Design review of a minibinder against a Cytobacillus N-acetyltransferase

Target, an N-acetyltransferase from Cytobacillus: MLRQQKPQLESLNESDIERLIQLSTSVGWDYDYDEIKTILSSGKVFGHKTENGEVVSSAAIIPYDTNIASIGLVIVKRNYRGMGLAKEVMQKCIHFANKSMPIILIATDEG

Starting binder: SKISVFNQGNDYYEVEGDKASLTRQQLLDLILRLAKAFRDGKQQGKSLQEIERDMERILQDFPGFTVRAHDDWNDDF

Modelled complex:
Amino acid sequence: MLRQQKPQLESLNESDIERLIQLSTSVGWDYDYDEIKTILSSGKVFGHKTENGEVVSSAAIIPYDTNIASIGLVIVKRNYRGMGLAKEVMQKCIHFANKSMPIILIATDEG
Amino acid sequence: SKISVFNQGNDYYEVEGDKASLTRQQLLDLILRLAKAFRDGKQQGKSLQEIERDMERILQDFPGFTVRAHDDWNDDF
Repeated sequence: MLRQQKPQLESLNESDIERLIQLSTSVGWDYDYDEIKTILSSGKVFGHKTENGEVVSSAAIIPYDTNIASIGLVIVKRNYRGMGLAKEVMQKCIHFANKSMPIILIATDEG
Repeated sequence: SKISVFNQGNDYYEVEGDKASLTRQQLLDLILRLAKAFRDGKQQGKSLQEIERDMERILQDFPGFTVRAHDDWNDDF
């Protein structure tokens, strides 16, 4: 039996805003259109897309200046966890930054 | 809450504390000071422990926050 193809890692843009909202809602987050548009205009967003165009993972890297960046919007849809998608999207963000640039990641404990 | 400070290298620093105990301005101040200590320490050739100690000094202004340095690449970062 063939399983569905592994979702493909892509750079995301403004045409993906609604798909990113849907992803955030699926994990209980409440991002709106303007927040995601600001992230896309301020930094770089990567994610995995299925064959049907659904975005099932995301991560954003957002520079504060030329010397410091943050990573946020880190989401993996529950049904796609355990496939290494978070690692892939995080690595893409990290390699997008300069080699020596400090990266800040804030994770809520939620536990 | 965890605040991770790292780059593409193997060293990273986890700062743990209750982020909700800080105002937005205090959180921004903490983040920028940690990032500066990391960047400046790497540029000066400081050891992992020296940078960790610099961050500990910063955390004297942020009660309830602690820092731990890591020097392996084994996990997701």

All structures and binding effects described here are computed, not measured.

1. Leucine in place of the binder's Trp73 lowers predicted binding. This loop tryptophan has no lasting contact with the target in the starting design, and the variant cannot be placed reliably, so the contacts do not explain the loss. The starting design remains the parent sequence, the best so far and the base for the next variant.

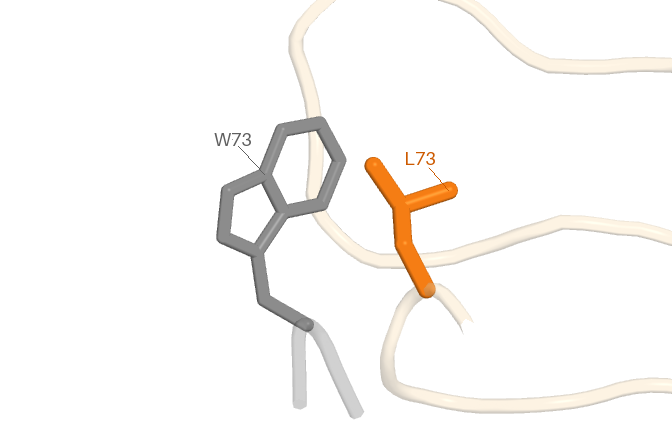
Leucine (orange) in place of Trp73 (gray) is overlaid on the parent's pose, with no target residue (blue in other close-ups) near enough to be drawn. In every panel, a dashed line is a polar contact in that particular model; the text follows the consensus of the predictions, so the two can differ.

2. Tryptophan in place of Ala35, with serine in place of Arg39, is predicted to be highly unfavorable. Both positions lie in the binder's first helix, where Ala35 rests against target Ile68 and Ile104, and Arg39 against target Pro102. The variant has no dependable bound structure. A bulky indole may not fit where a methyl group sits, and serine may be too short to reach the proline, but the two effects cannot be separated. Neither mutation is kept.

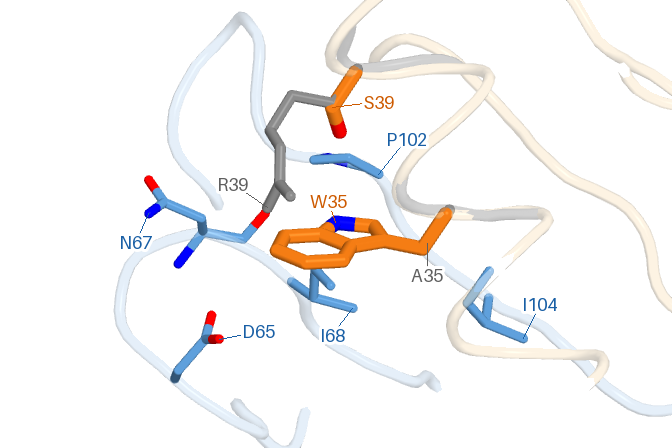
Tryptophan in place of Ala35 and serine in place of Arg39 are overlaid on the parent's pose beside target Asn67, Ile68, Pro102 and Ile104.

3. With leucine in place of Asp76, predicted affinity stands above that of the parent sequence. Neither residue holds a contact with the target from this loop position. Elsewhere, however, binder Phe6 now meets target Ile71, and binder Trp73 settles against target Lys87 and Gln91. The benefit may be indirect, with the loss of a charge letting the binder's tail lie closer to the target helix. This variant becomes the parent sequence.

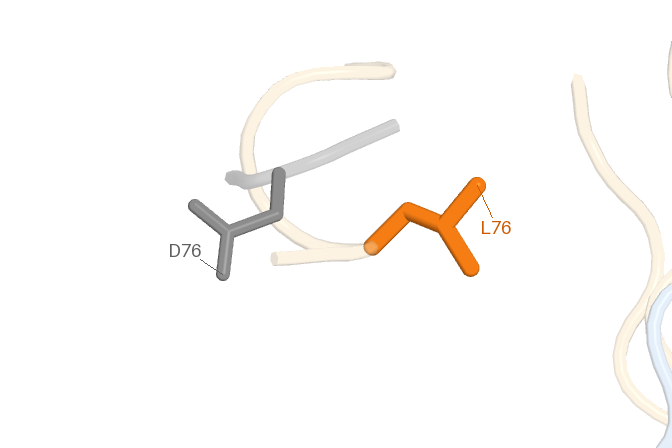
Leucine in place of Asp76 is shown with the old binder overlaid on the new pose and no target residue near enough to be drawn.

4. Leucine in place of Trp73, with phenylalanine in place of Leu76, gives a binder expected to be tighter than the parent sequence. Trp73 lies against target Lys87, Gln91 and Ile94, whereas Leu73 only grazes Ile94. In exchange, binder Phe76 reaches target Met90 and Leu105, and binder Phe77 gains target Gln91 and Ile94. The neighboring rings plausibly cover this largely nonpolar patch better. Leu73 alone is unfavorable in the first variant, so either its effect depends on context or its cost is outweighed here. Both mutations are carried forward.

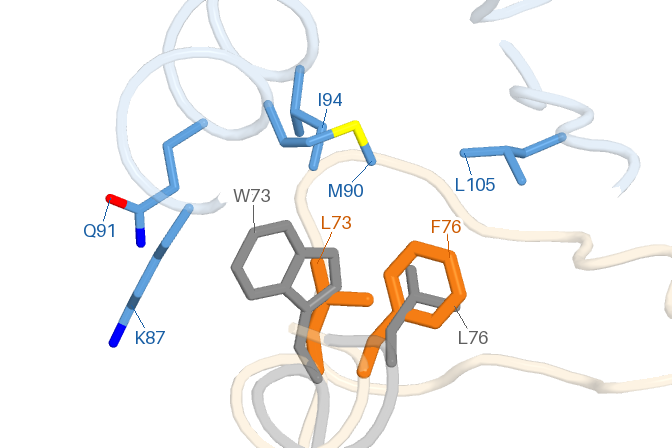
Leucine in place of Trp73 and phenylalanine in place of Leu76 appear with target Lys87, Met90, Gln91, Ile94 and Leu105.

5. The variant with phenylalanine in place of both Gln8 and Arg39, set against the parent sequence, is a far weaker binder in the prediction. From a binder loop, Gln8 hydrogen bonds to the backbone of target Ile94 and Ala97 and lies against Ile94, His95 and Lys99. Binder Arg39 bonds to the backbone of target Asn67 and leans on that residue and Pro102. No credible pose emerges for the variant. Phenylalanine's side chain cannot supply these hydrogen bonds, which may account for the loss. The parent sequence stays.

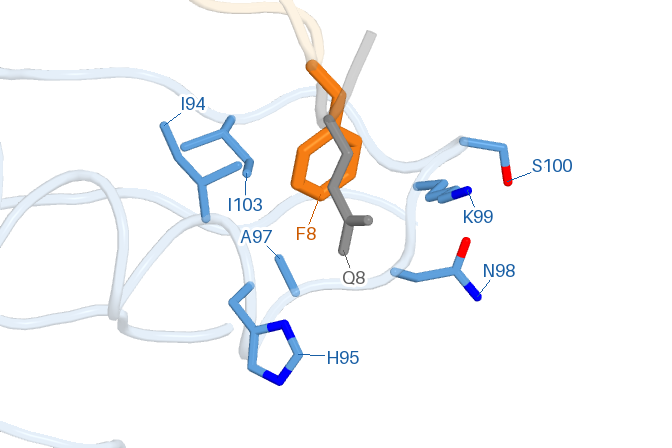
Phenylalanine in place of Gln8 is shown near target Ile94, His95, Ala97 and Lys99.

6. Here tryptophan in place of Val5, with isoleucine in place of Phe76, sharply lowers predicted binding. Val5, on the binder's first strand, sits against target Ile104, while binder Phe76 covers target Met90 and Leu105. The variant's placement is too uncertain to assign new contacts. Tryptophan could crowd the strand where it pairs with the target, and isoleucine may lack the ring's reach. Both are dropped.

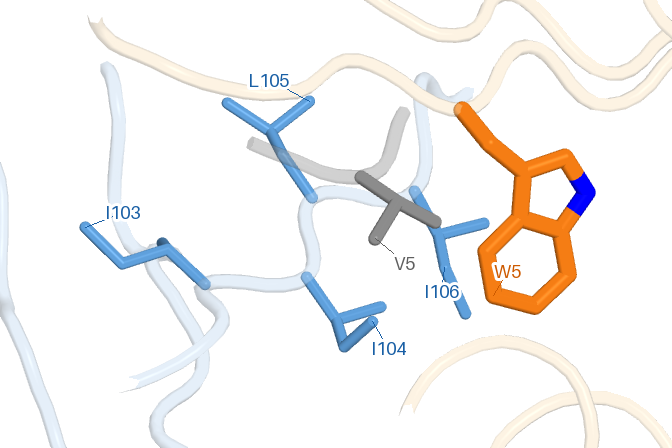
Tryptophan in place of Val5 is overlaid on the parent's pose beside target Ile103, Ile104, Leu105 and Ile106.

7. Threonine in place of Ser4, with methionine in place of Phe6, is computed to be favorable. Both strand positions keep their backbone hydrogen bonds, to target Leu105 and Ile103 respectively. Met6 still nestles against target Ile94 and Ile103, though it gives up the ring's contacts with Ile71 and Leu105, so the contacts alone do not explain the gain. Branched threonine may steady the strand, or flexible methionine may fit with less strain. The pair enters the parent sequence.

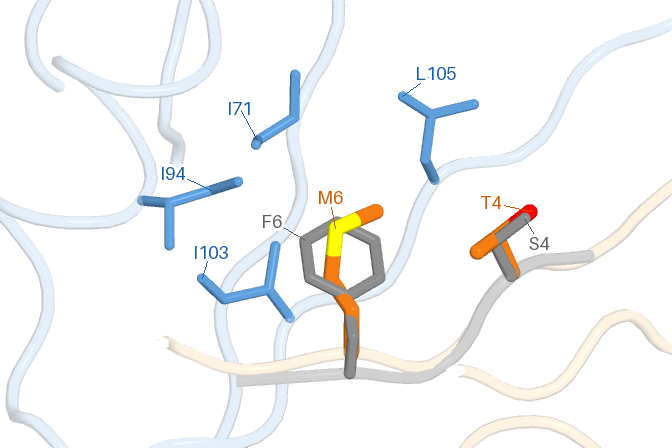
Threonine in place of Ser4 and methionine in place of Phe6 appear with target Ile71, Ile94, Ile103 and Leu105.

8. With arginine in place of Ser1 and glycine in place of Ala35, modelled affinity falls below that of the parent sequence. At the start of the binder strand, Ser1 brushes target Ala107, and arginine adds only a faint contact with target Asp109. In the helix, Ala35 rests on target Pro102, whereas glycine merely skims Pro102 and Ile68. Removing the methyl group may cost both packing and helix stability. Neither mutation is retained.

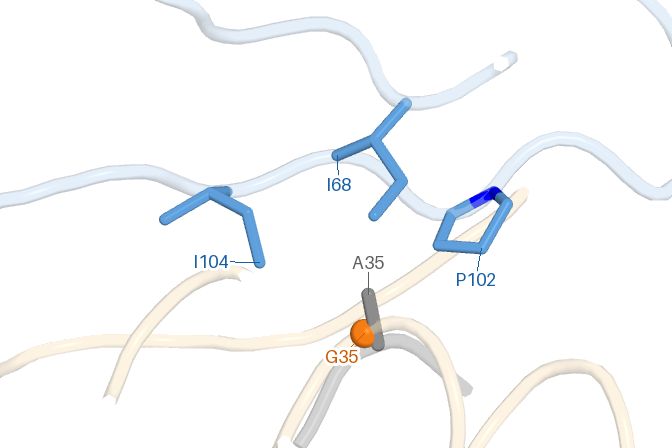
Glycine in place of Ala35 is shown with target Ile68, Pro102 and Ile104.

9. Glutamine in place of Asn7, with lysine in place of Ile31, gives a binder expected to be much looser than the parent sequence. Either amide at loop position 7 only grazes target Ile94, Lys99, Ser100, Met101 and Ile103. In the binder helix, Ile31 meets target Ile104, while Lys31 meets Ile106 instead. Binder Gln8 gains a hydrogen bond to the backbone of target His95, but binder Arg39 loses its bond to the backbone of target Asn67. A charge on this hydrophobic strand surface is a plausible cause, though it is not tested alone. The parent sequence is unchanged.

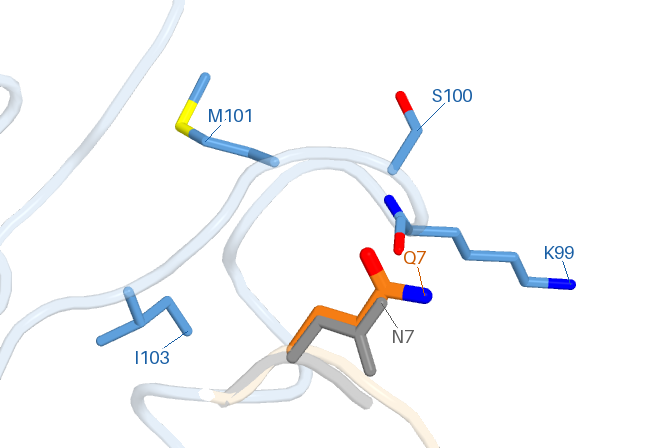
Glutamine in place of Asn7 is shown with target Lys99, Ser100, Met101 and Ile103.

10. The variant with glutamate in place of Asn74 is predicted to bind about as well as the parent sequence. A hydrogen bond from this loop position to target Lys87 becomes a salt bridge, and binder Gln8 adds a bond to the backbone of target His95. The charge pairing may do little more than repay the cost of shedding water. Asn74 stays.

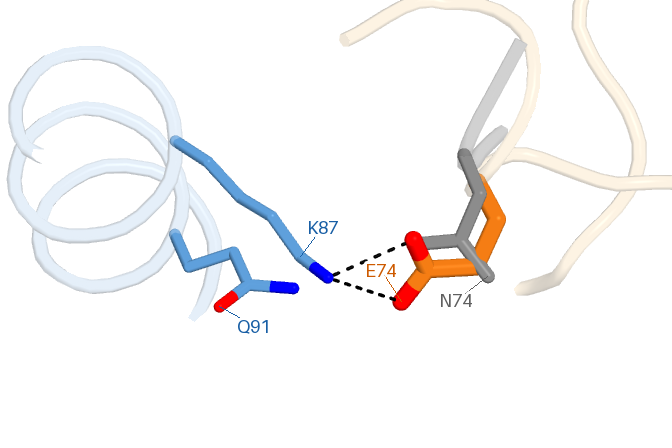
Glutamate in place of Asn74 appears beside target Lys87 and Gln91.

11. Here aspartate in place of Asn7, with histidine in place of Ile31, greatly lowers computed binding. Asp7 keeps the same glancing contacts as asparagine. His31 touches target Ile106 as well as Ile104, yet binder Arg39 again loses its hydrogen bond to the backbone of target Asn67. As with lysine, a polar group may suit these isoleucines poorly, but both variants also replace Asn7, which could matter for the loop's shape. The mutations are set aside.

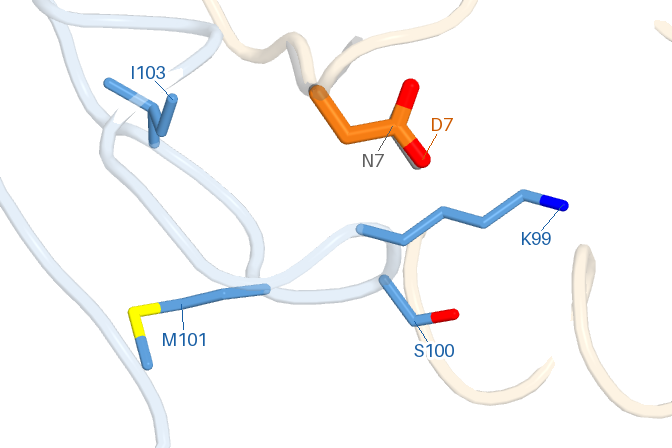
Aspartate in place of Asn7 is shown with target Lys99, Ser100, Met101 and Ile103.

12. Arginine in place of Val5, with lysine in place of Arg39, is modelled as strongly unfavorable. In the parent sequence, Val5 contacts target Ile104, and Arg39 lies on target Pro102 while bonding to both the backbone and side chain of Asn67. The variant yields no trustworthy complex. A long, charged side chain probably fits position 5 poorly, and lysine keeps arginine's charge without its broad hydrogen-bonding group. The parent sequence stands.

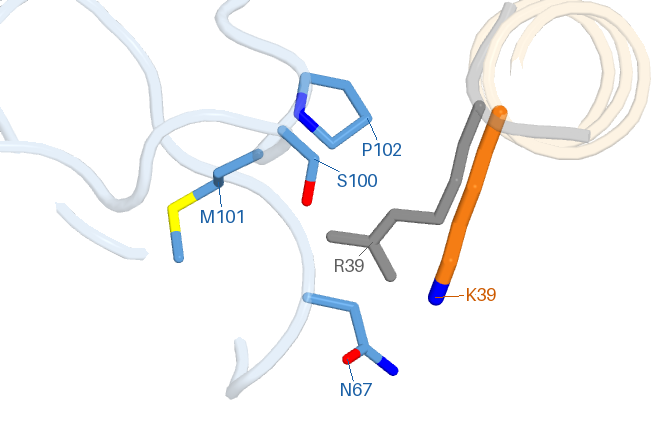
Lysine in place of Arg39 is overlaid on the parent's pose near target Asn67, Ser100, Met101 and Pro102.

13. With aspartate in place of Gln8 and glutamine in place of Phe77, predicted affinity stands below that of the parent sequence. Asp8 still touches target Lys99 but trades the hydrogen bonds to the backbone of Ile94 and Ala97 for a bond to that of Ser100, a target residue that binder Asn7 now also rests against. Gln77 loses the ring's hold on target Lys87, Met90, Gln91 and Ile94. Both mutations withdraw contacts from the same target helix, so either could be responsible. Neither is kept.

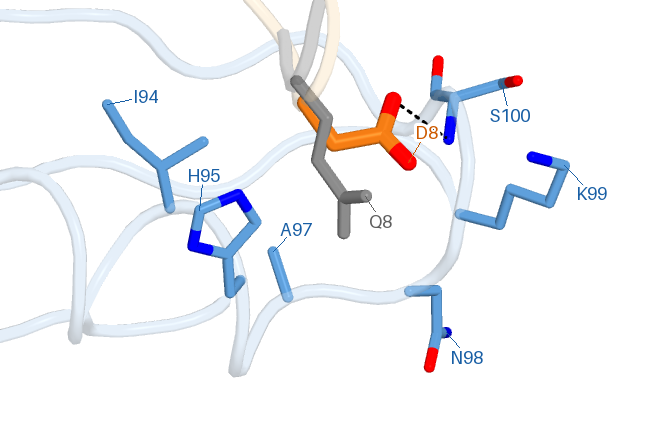
Aspartate in place of Gln8 appears with target Ile94, Ala97, Lys99 and Ser100.

14. Asparagine in place of Gln8, with isoleucine in place of Arg39, leaves the binder far looser than the parent sequence in the prediction. Asn8 retains only packing against target Lys99, and Ile39 only packing against target Pro102, so both positions lose their hydrogen bonds. Asparagine carries the same amide as glutamine but, being a carbon shorter, seems unable to reach the end of the target helix. The variant is not carried forward.

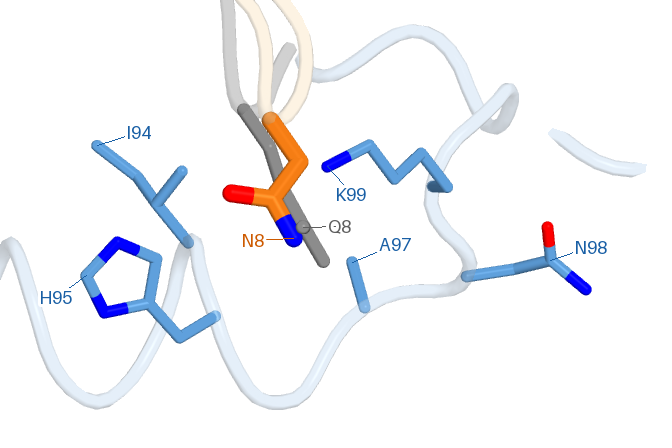
Asparagine in place of Gln8 is shown near target Ile94, His95, Ala97 and Lys99.

15. The variant with alanine in place of Ser1 and tyrosine in place of Gln8, set against the parent sequence, is computed to be a weaker binder. Position 1 remains peripheral, brushing target Ala107 and now Thr108. Tyr8 lies against target His95 and Lys99 without glutamine's hydrogen bonds, although binder Asn7 gains a bond to the backbone of target Lys99. This suggests that packing at position 8 cannot replace a well-placed amide. The parent sequence is retained.

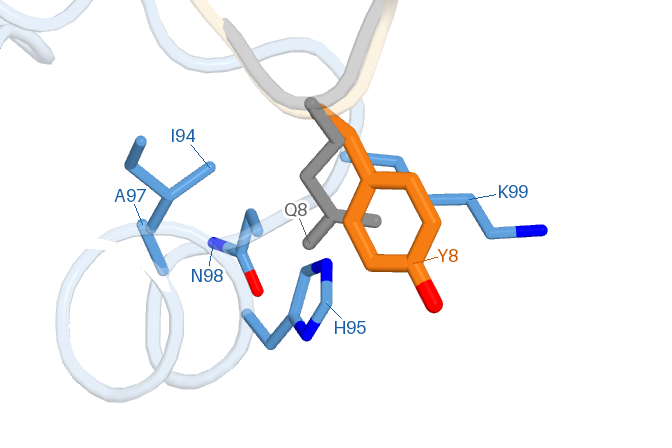
Tyrosine in place of Gln8 is shown near target Ile94, His95, Ala97 and Lys99.

16. Here glycine in place of Leu32, with methionine in place of Arg39, keeps predicted binding roughly steady. Helix position 32 loses a faint contact with target Ile68, and Met39 keeps target Pro102 but lets go of Asn67. Meanwhile, binder Leu28 and Ile31 pick up target Tyr64, and binder Gln8 bonds to the backbone of target His95. These gains may offset the losses, or arginine's hydrogen bonds may be dispensable. Neither mutation is adopted.

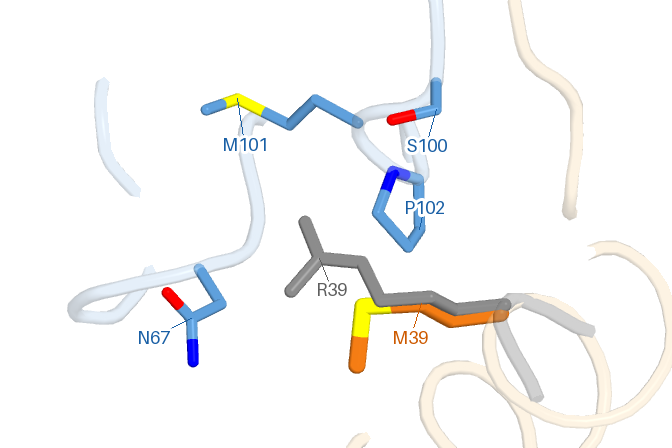
Methionine in place of Arg39 appears with target Asn67, Ser100, Met101 and Pro102.

The best design overall is variant 7, which differs from the start by Thr4, Met6, Leu73 and Phe76. It is predicted to bind far better than the starting design, and its interface is modelled with confidence.

Final binder: SKITVMNQGNDYYEVEGDKASLTRQQLLDLILRLAKAFRDGKQQGKSLQEIERDMERILQDFPGFTVRAHDDLNDFF

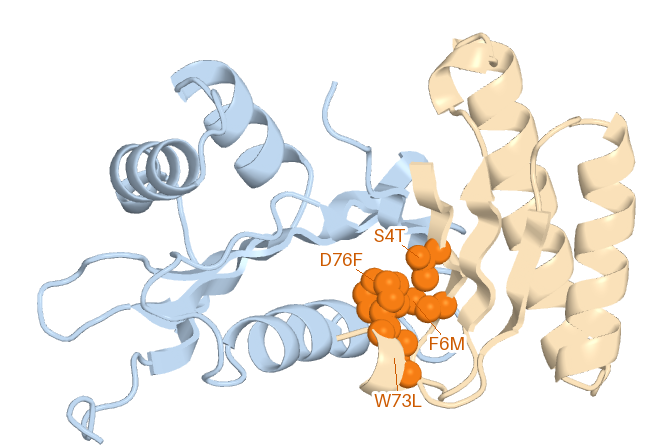
The final complex is shown with the target in pale blue, the binder in pale orange and the side chains that differ from the start as orange spheres.

The predictions favor a binder whose first strand pairs with the target's, through backbone hydrogen bonds from binder positions 2, 4 and 6 to target Ala107, Leu105 and Ile103. Threonine at 4 and methionine at 6 do well together, with a compact valine at 5 against target Ile104. Just beyond the strand, glutamine at 8 appears to have the length and chemistry to bond to the backbone at the end of the target helix. Every variant that replaces it fares worse, though each carries another mutation too.

In the binder helix, the favored design covers target Ile104 and Pro102 with nonpolar Ile31, small Ala35 and aromatic Phe38. Position 39 seems to suit a long side chain that reaches target Pro102: arginine adds hydrogen bonds to target Asn67, but methionine holds level when paired with Gly32. In the tail, the predictions favor phenylalanines at 76 and 77 over the patch around target Met90, while asparagine and glutamate at 74 serve about equally as partners for target Lys87.

The predictions disfavor variants with bulk or charge at binder position 5, a polar residue at 31 alongside a change to Asn7, tryptophan or glycine at 35, or glutamine instead of the ring at 77. These cautions all come from paired mutations, so the share owed to each position remains an inference.